Side-chain swaps in a minibinder against thioredoxin-dependent peroxiredoxin

The target is thioredoxin-dependent peroxiredoxin: MAVAIDQPVADFEAPATNGQTVSLAGLKGKQVVIYFYPKDSTPGCTTQGQGFRDQLDAFKAANTEVFGVSRDSLKSHENFKAKQAFTFELISDKEEALCQLFDVIKLKKLYGKEYMGVDRSTFLIDKHGVLRQEWRGVKVPGHVDAVLAAAEALNKA

The starting binder is: DDEYYLNIKSDEEYDRILGKLYKEVKKAFNKTGLKDAKSEKEFIKLMKKVYKKFKKYFDEKAFNEIVFIKVDELKQ

All structures and changes in binding described here are computed predictions, with no measurement behind them.

Step 1. With tyrosine in place of Asp11 in the binder's first helix, predicted affinity is higher. The aspartate hydrogen-bonds to the target's Asn79; the tyrosine still rests against that residue but bonds to the target's Ser41. Its longer reach may help by bridging a helix and a loop, even as the binder's Asp2 and Glu40 each lose a polar contact. This variant becomes the running best.

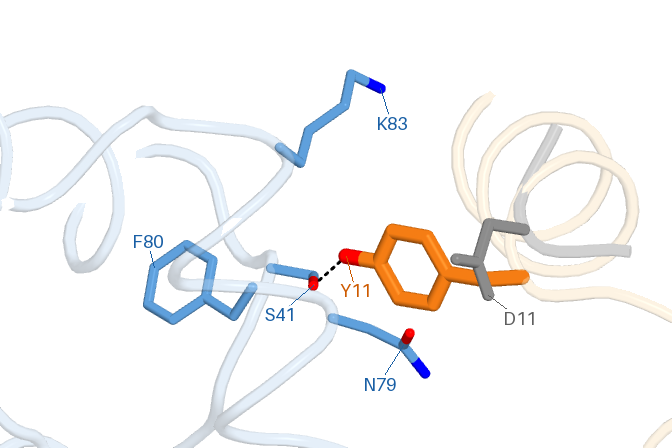
Tyrosine in place of Asp11 near the target's Ser41, Asn79 and Lys83, with the old side chain gray, the new one orange and target residues blue. The close-ups each come from a single predicted structure, whose polar contacts are dashed; the text goes by what most predictions agree on, which may be fewer bonds.

Step 2. Arginine in place of Lys31, also in the first helix, is predicted to be harmless but no help. The swap preserves the positive charge, and neither side chain makes lasting contact with the target. The running best keeps its lysine.

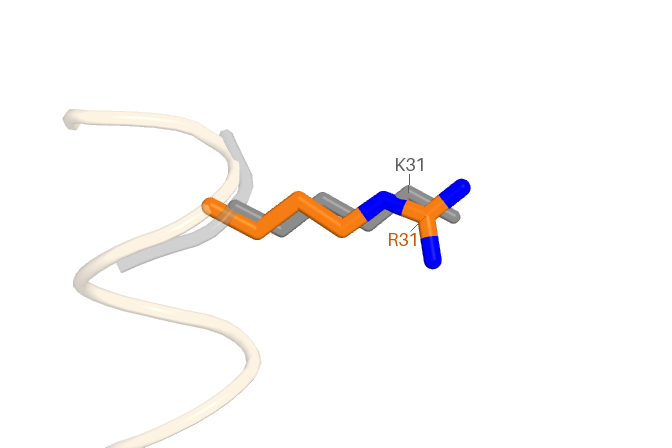
Arginine in place of Lys31, with no target residue near enough to draw.

Step 3. Tyrosine in place of Glu3 in the binder's opening loop, with glycine in place of Ile44 in its second helix, leaves computed binding about level. Neither residue at position 3 engages the target steadily here. Glycine gives up the isoleucine's contact with the target's Lys113, while the binder's Leu34 and Glu40 settle against the target's Leu110. Gains and losses may cancel, and neither swap is kept.

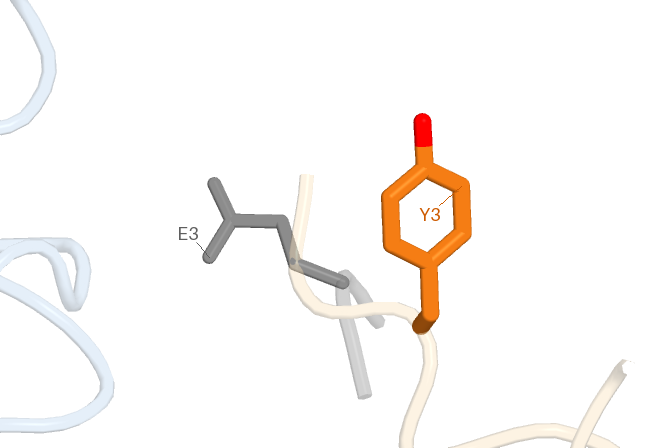
Tyrosine in place of Glu3, with the old binder overlaid on the new pose and no target residue within drawing range.

Step 4. A design with serine in place of Tyr11 and methionine in place of Phe43, in the second helix, is predicted to bind worse. The short serine bonds to the target's Asn79, as aspartate does, and the link to Ser41 disappears. Methionine still lies against the target's Tyr111, but offers a flexible chain where there was an aromatic face. Either change could be responsible, and both are dropped.

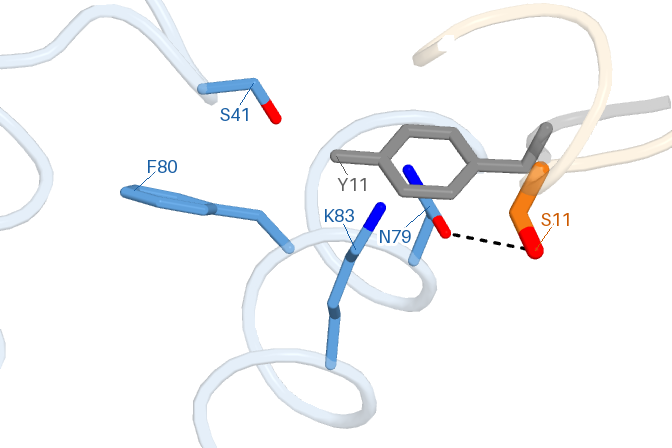
Serine in place of Tyr11, beside the target's Ser41, Asn79, Phe80 and Lys83.

Step 5. Computed binding goes up with glycine in place of Ile44 and leucine in place of Ile66, in the third helix. Isoleucine 66 only grazes the target's Lys39, whereas leucine, which branches farther from the backbone, fits against it. The hydrocarbon stem of a lysine can be a good partner for such a side chain. Glycine again sheds the contact with the target's Lys113, and the binder's Glu40 gains a hydrogen bond to the backbone of the target's Tyr111. Neither swap is tested alone, so the gain belongs to the pair, and both enter the running best.

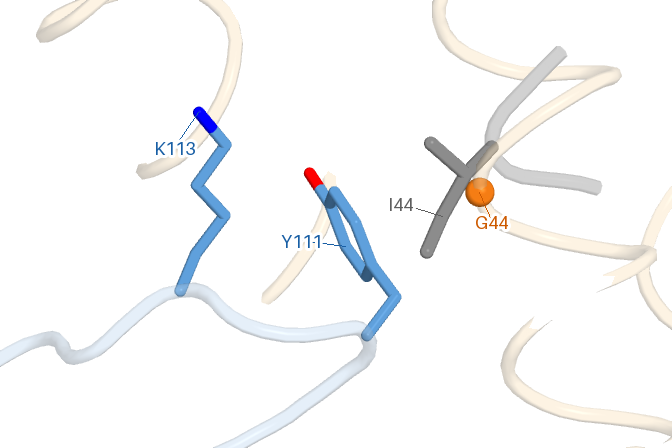
Glycine in place of Ile44, near the target's Tyr111 and Lys113.

Step 6. With glutamine in place of Tyr4 in the opening loop and tyrosine in place of Ile69 in the third helix, predicted affinity is much lower. Glutamine retains neither of Tyr4's contacts with the target's Lys75 and Asn79. Ile69 nestles among the target's Pro38, Lys39 and Thr42; the bulkier tyrosine bonds to the target's Tyr115 but leaves Thr42. The binder's Tyr11 also loses its bond to the target's Ser41. One new hydrogen bond apparently cannot repay these losses, and the pair is discarded.

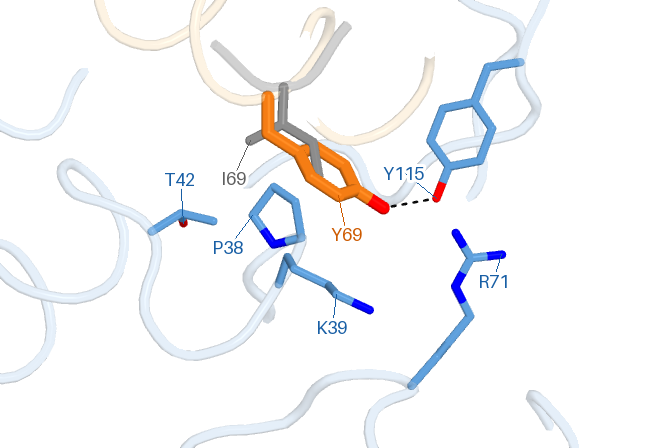
Tyrosine in place of Ile69, among the target's Pro38, Lys39, Thr42 and Tyr115.

Step 7. Leucine in place of Glu65 with valine in place of Phe68, both in the third helix, is computed to be unfavorable. The phenylalanine ring spreads across the target's strands between Lys108 and Tyr115, while the small valine reaches only Lys108 and Leu110. Leucine cannot reproduce the glutamate's hydrogen bond to the target's Tyr115 and scarcely meets that ring. Both losses are plausible causes, and the running best stands.

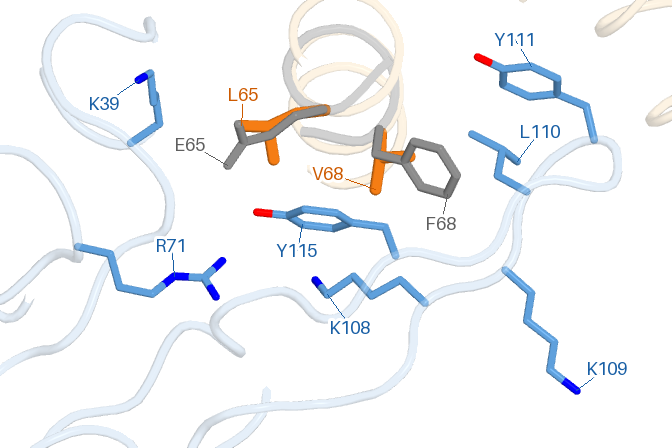
Valine in place of Phe68 and leucine in place of Glu65, facing the target's Lys108, Leu110, Tyr111 and Tyr115.

Step 8. Tyrosine in place of Glu3, now alone, leaves predicted affinity essentially unchanged. In this running best the glutamate bonds to the target's Ser73 and touches its Lys75 and Ser76. Tyrosine holds none of them, which suggests that these contacts are worth little. The swap is not adopted.

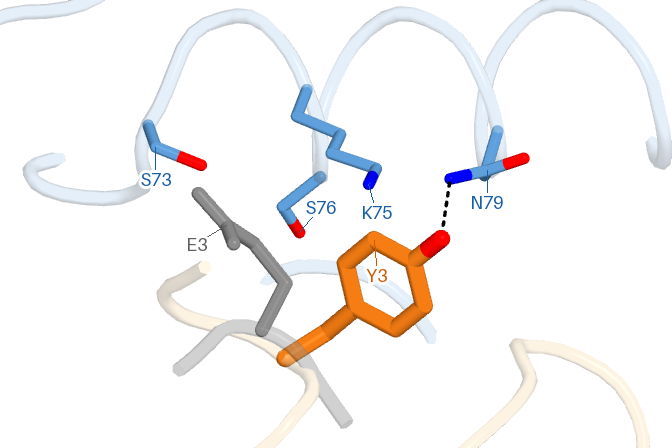
Tyrosine in place of Glu3, near the target's Ser73, Lys75, Ser76 and Asn79.

Step 9. In the second helix, tyrosine in place of Glu40 is predicted to be harmful. Both residues lean on the target's Leu110, but only glutamate bonds to the backbone of its Tyr111. The binder's Leu34 also parts from Leu110. The ring seems to sacrifice a polar anchor and disturb a neighbor without finding a new partner, so glutamate stays.

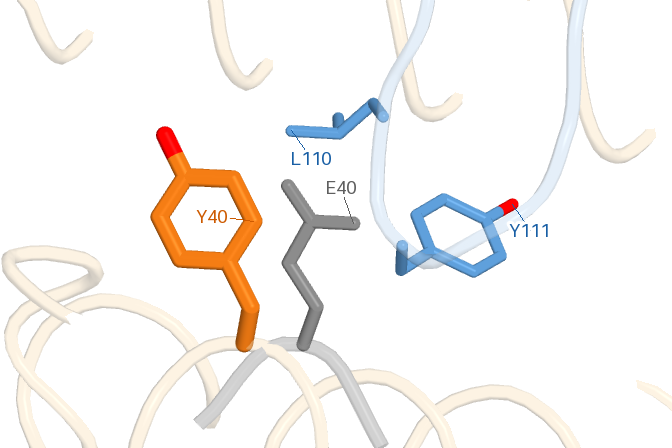
Tyrosine in place of Glu40, next to the target's Leu110 and Tyr111.

Step 10. With leucine in place of Lys70 in the third helix, the design is predicted to bind far better. Lysine merely brushes the target's Pro43, while leucine sits against Thr42, now joined there by the binder's Leu18. The binder's Glu73 gains a hydrogen bond to the backbone of the target's Cys45. A nonpolar side chain can cover threonine's methyl group without the cost of burying a charge, which may outweigh losses such as the bond from the binder's Glu65 to the target's Tyr115. This is the new running best.

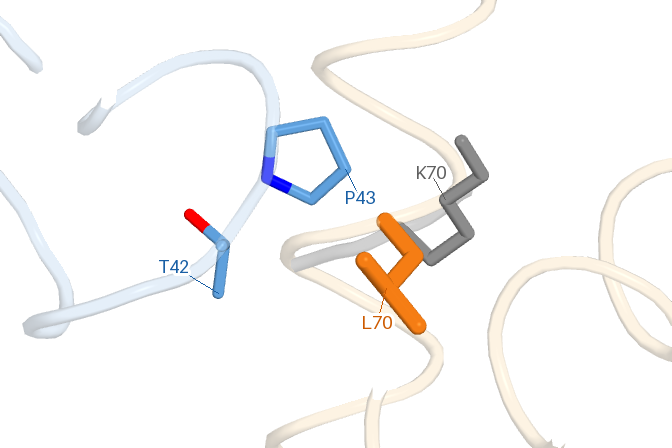
Leucine in place of Lys70, beside the target's Thr42 and Pro43.

Step 11. Computed binding goes down with lysine in place of Tyr11 and phenylalanine in place of Glu65. Lysine keeps the bond to the target's Ser41 but loses touch with Lys83, whose like charge may repel it. Phenylalanine stays on the target's Tyr115 and adds Lys39, yet the binder's Ile69 loses its own contact with Tyr115. The two effects cannot be separated, and neither swap is retained.

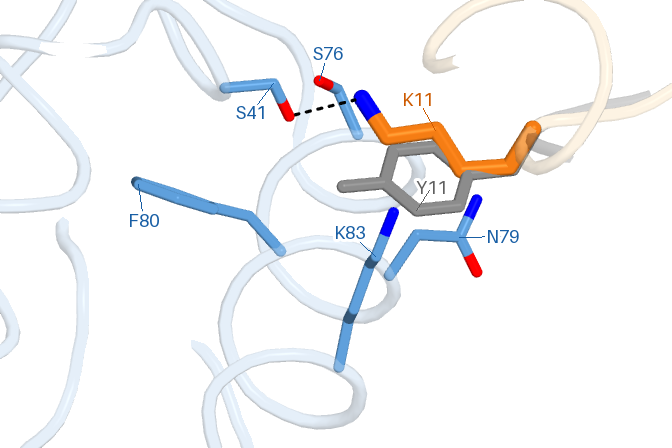
Lysine in place of Tyr11, near the target's Ser41, Asn79 and Lys83.

Step 12. Leucine in place of Asp15 and phenylalanine in place of Leu18, both in the first helix, are together computed to be neutral. A salt bridge to the target's Lys83 gives way to simple packing. Position 18 shifts from the target's Ser41 and Thr42 to Thr42 and Pro43, while the binder's Leu70 comes off Thr42. The added nonpolar bulk appears only to redistribute contacts, and the running best is unchanged.

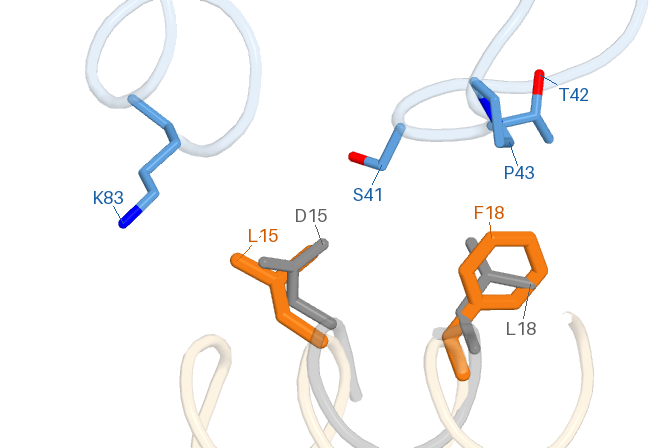
Phenylalanine in place of Leu18 and leucine in place of Asp15, with the target's Ser41, Thr42, Pro43 and Lys83.

Step 13. Tyrosine in place of Glu3, this time in the design carrying Leu70, again makes no real difference to predicted affinity. The hydrogen bond to the target's Ser73 vanishes with nothing to replace it, much as in step 8. Glutamate remains.

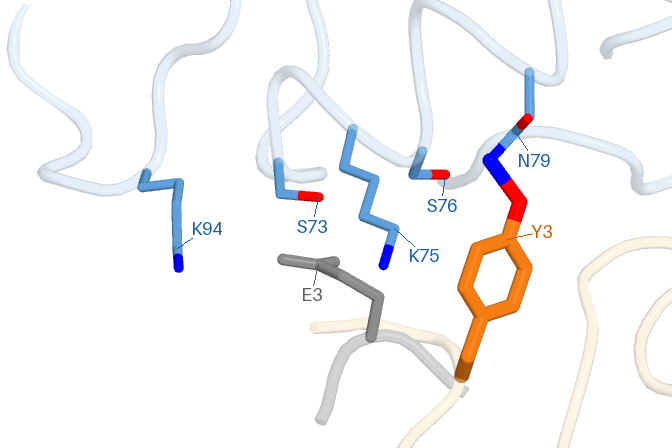
Tyrosine in place of Glu3, with the target's Ser73, Lys75 and Lys94 nearby.

Step 14. With leucine in place of Glu3, the design is predicted to bind about equally well. Leucine also lets go of the target's Ser73, and the binder's Tyr11 moves from the target's Ser41 and Lys83 to its Lys75 and Ser76. That tyrosine may therefore have more than one useful arrangement. The swap is not carried forward.

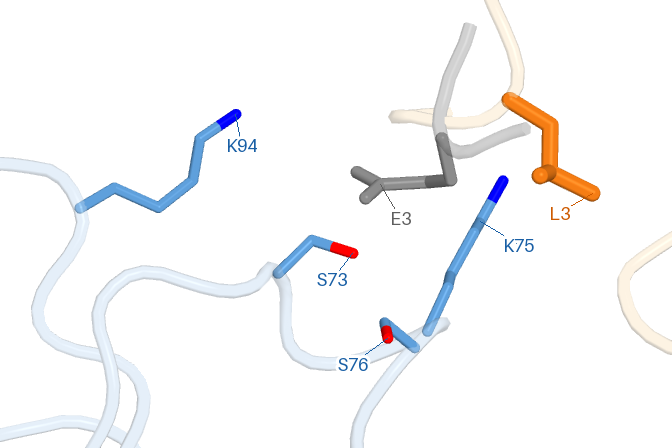
Leucine in place of Glu3, near the target's Ser73, Lys75, Ser76 and Lys94.

Step 15. Predicted affinity is lower with glutamine in place of Glu40 and phenylalanine in place of Glu73, in the third helix. Glutamine preserves the bond to the backbone of the target's Tyr111. Glu73 accepts hydrogen bonds from the target's Thr42 and the backbone of Gly44 and Cys45, and pairs with its Arg120; phenylalanine only lies against Pro43 and Gly44. Backbone amides beside an arginine make a natural site for a negative charge, so losing that network is a plausible cause, though neither swap is isolated. Both are set aside.

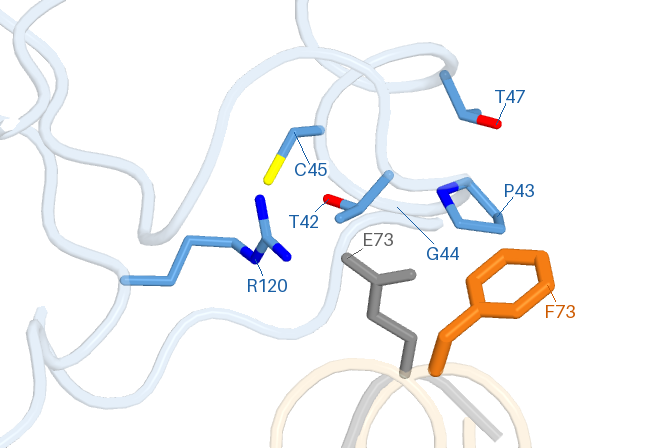
Phenylalanine in place of Glu73, among the target's Thr42, Pro43, Gly44, Cys45 and Arg120.

Step 16. Methionine in place of Ile69 is predicted to be very harmful. It keeps contact with the target's Pro38, Lys39 and Tyr115 but misses Thr42, and the binder's Glu73 loses its bond to the target's Cys45. Tyrosine at this position also misses Thr42 in step 6. The site therefore seems to need isoleucine's compact, branched shape as well as its nonpolar character, and Ile69 stays.

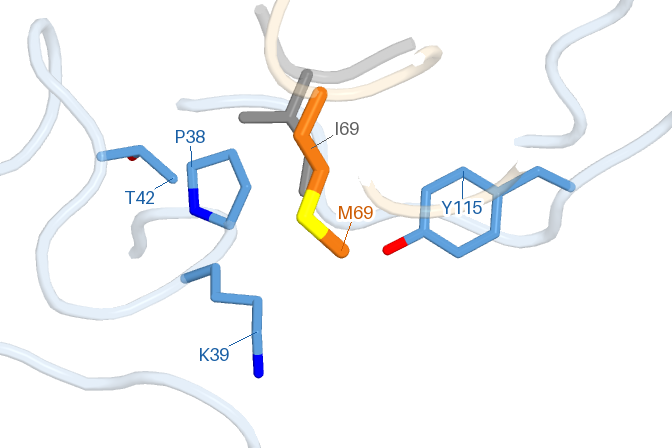
Methionine in place of Ile69, among the target's Pro38, Lys39, Thr42 and Tyr115.

Step 17. Computed binding holds roughly steady with glutamate in place of Met47 in the second helix and methionine in place of Gln76 at the binder's end. Position 47 trades packing against the target's Tyr111 for a salt bridge with Lys113, but the binder's Glu60 loses its bridge to that same lysine. Methionine stays near the target's Lys139 and Val140 without the glutamine's hydrogen bond to the Val140 backbone. These exchanges seem to balance, and neither swap is kept.

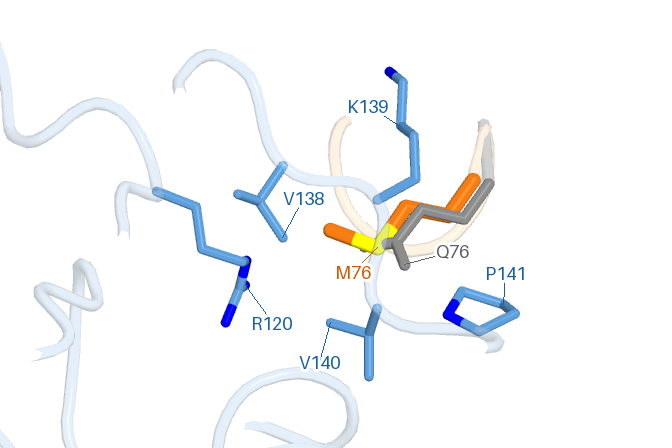
Methionine in place of Gln76, beside the target's Arg120, Lys139, Val140 and Pro141.

The best design overall comes from step 10. It carries Tyr11, Gly44, Leu66 and Leu70, has a confidently modelled interface, and is predicted to bind far better than the start.

Its sequence is: DDEYYLNIKSYEEYDRILGKLYKEVKKAFNKTGLKDAKSEKEFGKLMKKVYKKFKKYFDEKAFNELVFILVDELKQ

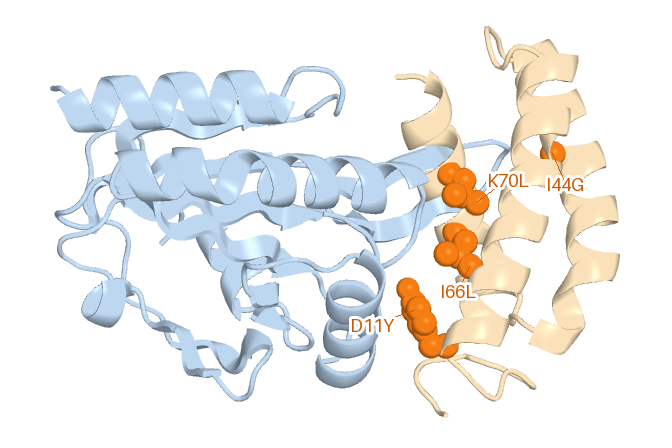
The whole final complex, with the target pale blue, the binder pale orange and the side chains that differ from the start as orange spheres.

The predictions favor a binder whose third helix fits closely against the target's loop from Pro38 to Cys45. The clearest preferences are leucine over lysine at binder position 70 and isoleucine over methionine at 69, each touching the target's Thr42. Paired swaps suggest, less firmly, leucine at 66 against the target's Lys39, a broad aromatic ring at 68 across its strands, and a carboxylate at 73 facing its backbone amides and Arg120.

Outside that helix, the predictions favor tyrosine at binder position 11, beside the target's Asn79, and a side chain at 40 that can hydrogen-bond to the backbone of the target's Tyr111. Binder positions 3 and 31 tolerate the swaps tried, and 44 can do without a side chain. The changes to avoid are reshaping Ile69, putting aromatic rings where glutamates bond to the target's backbone, and probably shrinking Tyr11 or Phe68. Nonpolar surface is predicted to help where its shape fits and the key polar anchors survive.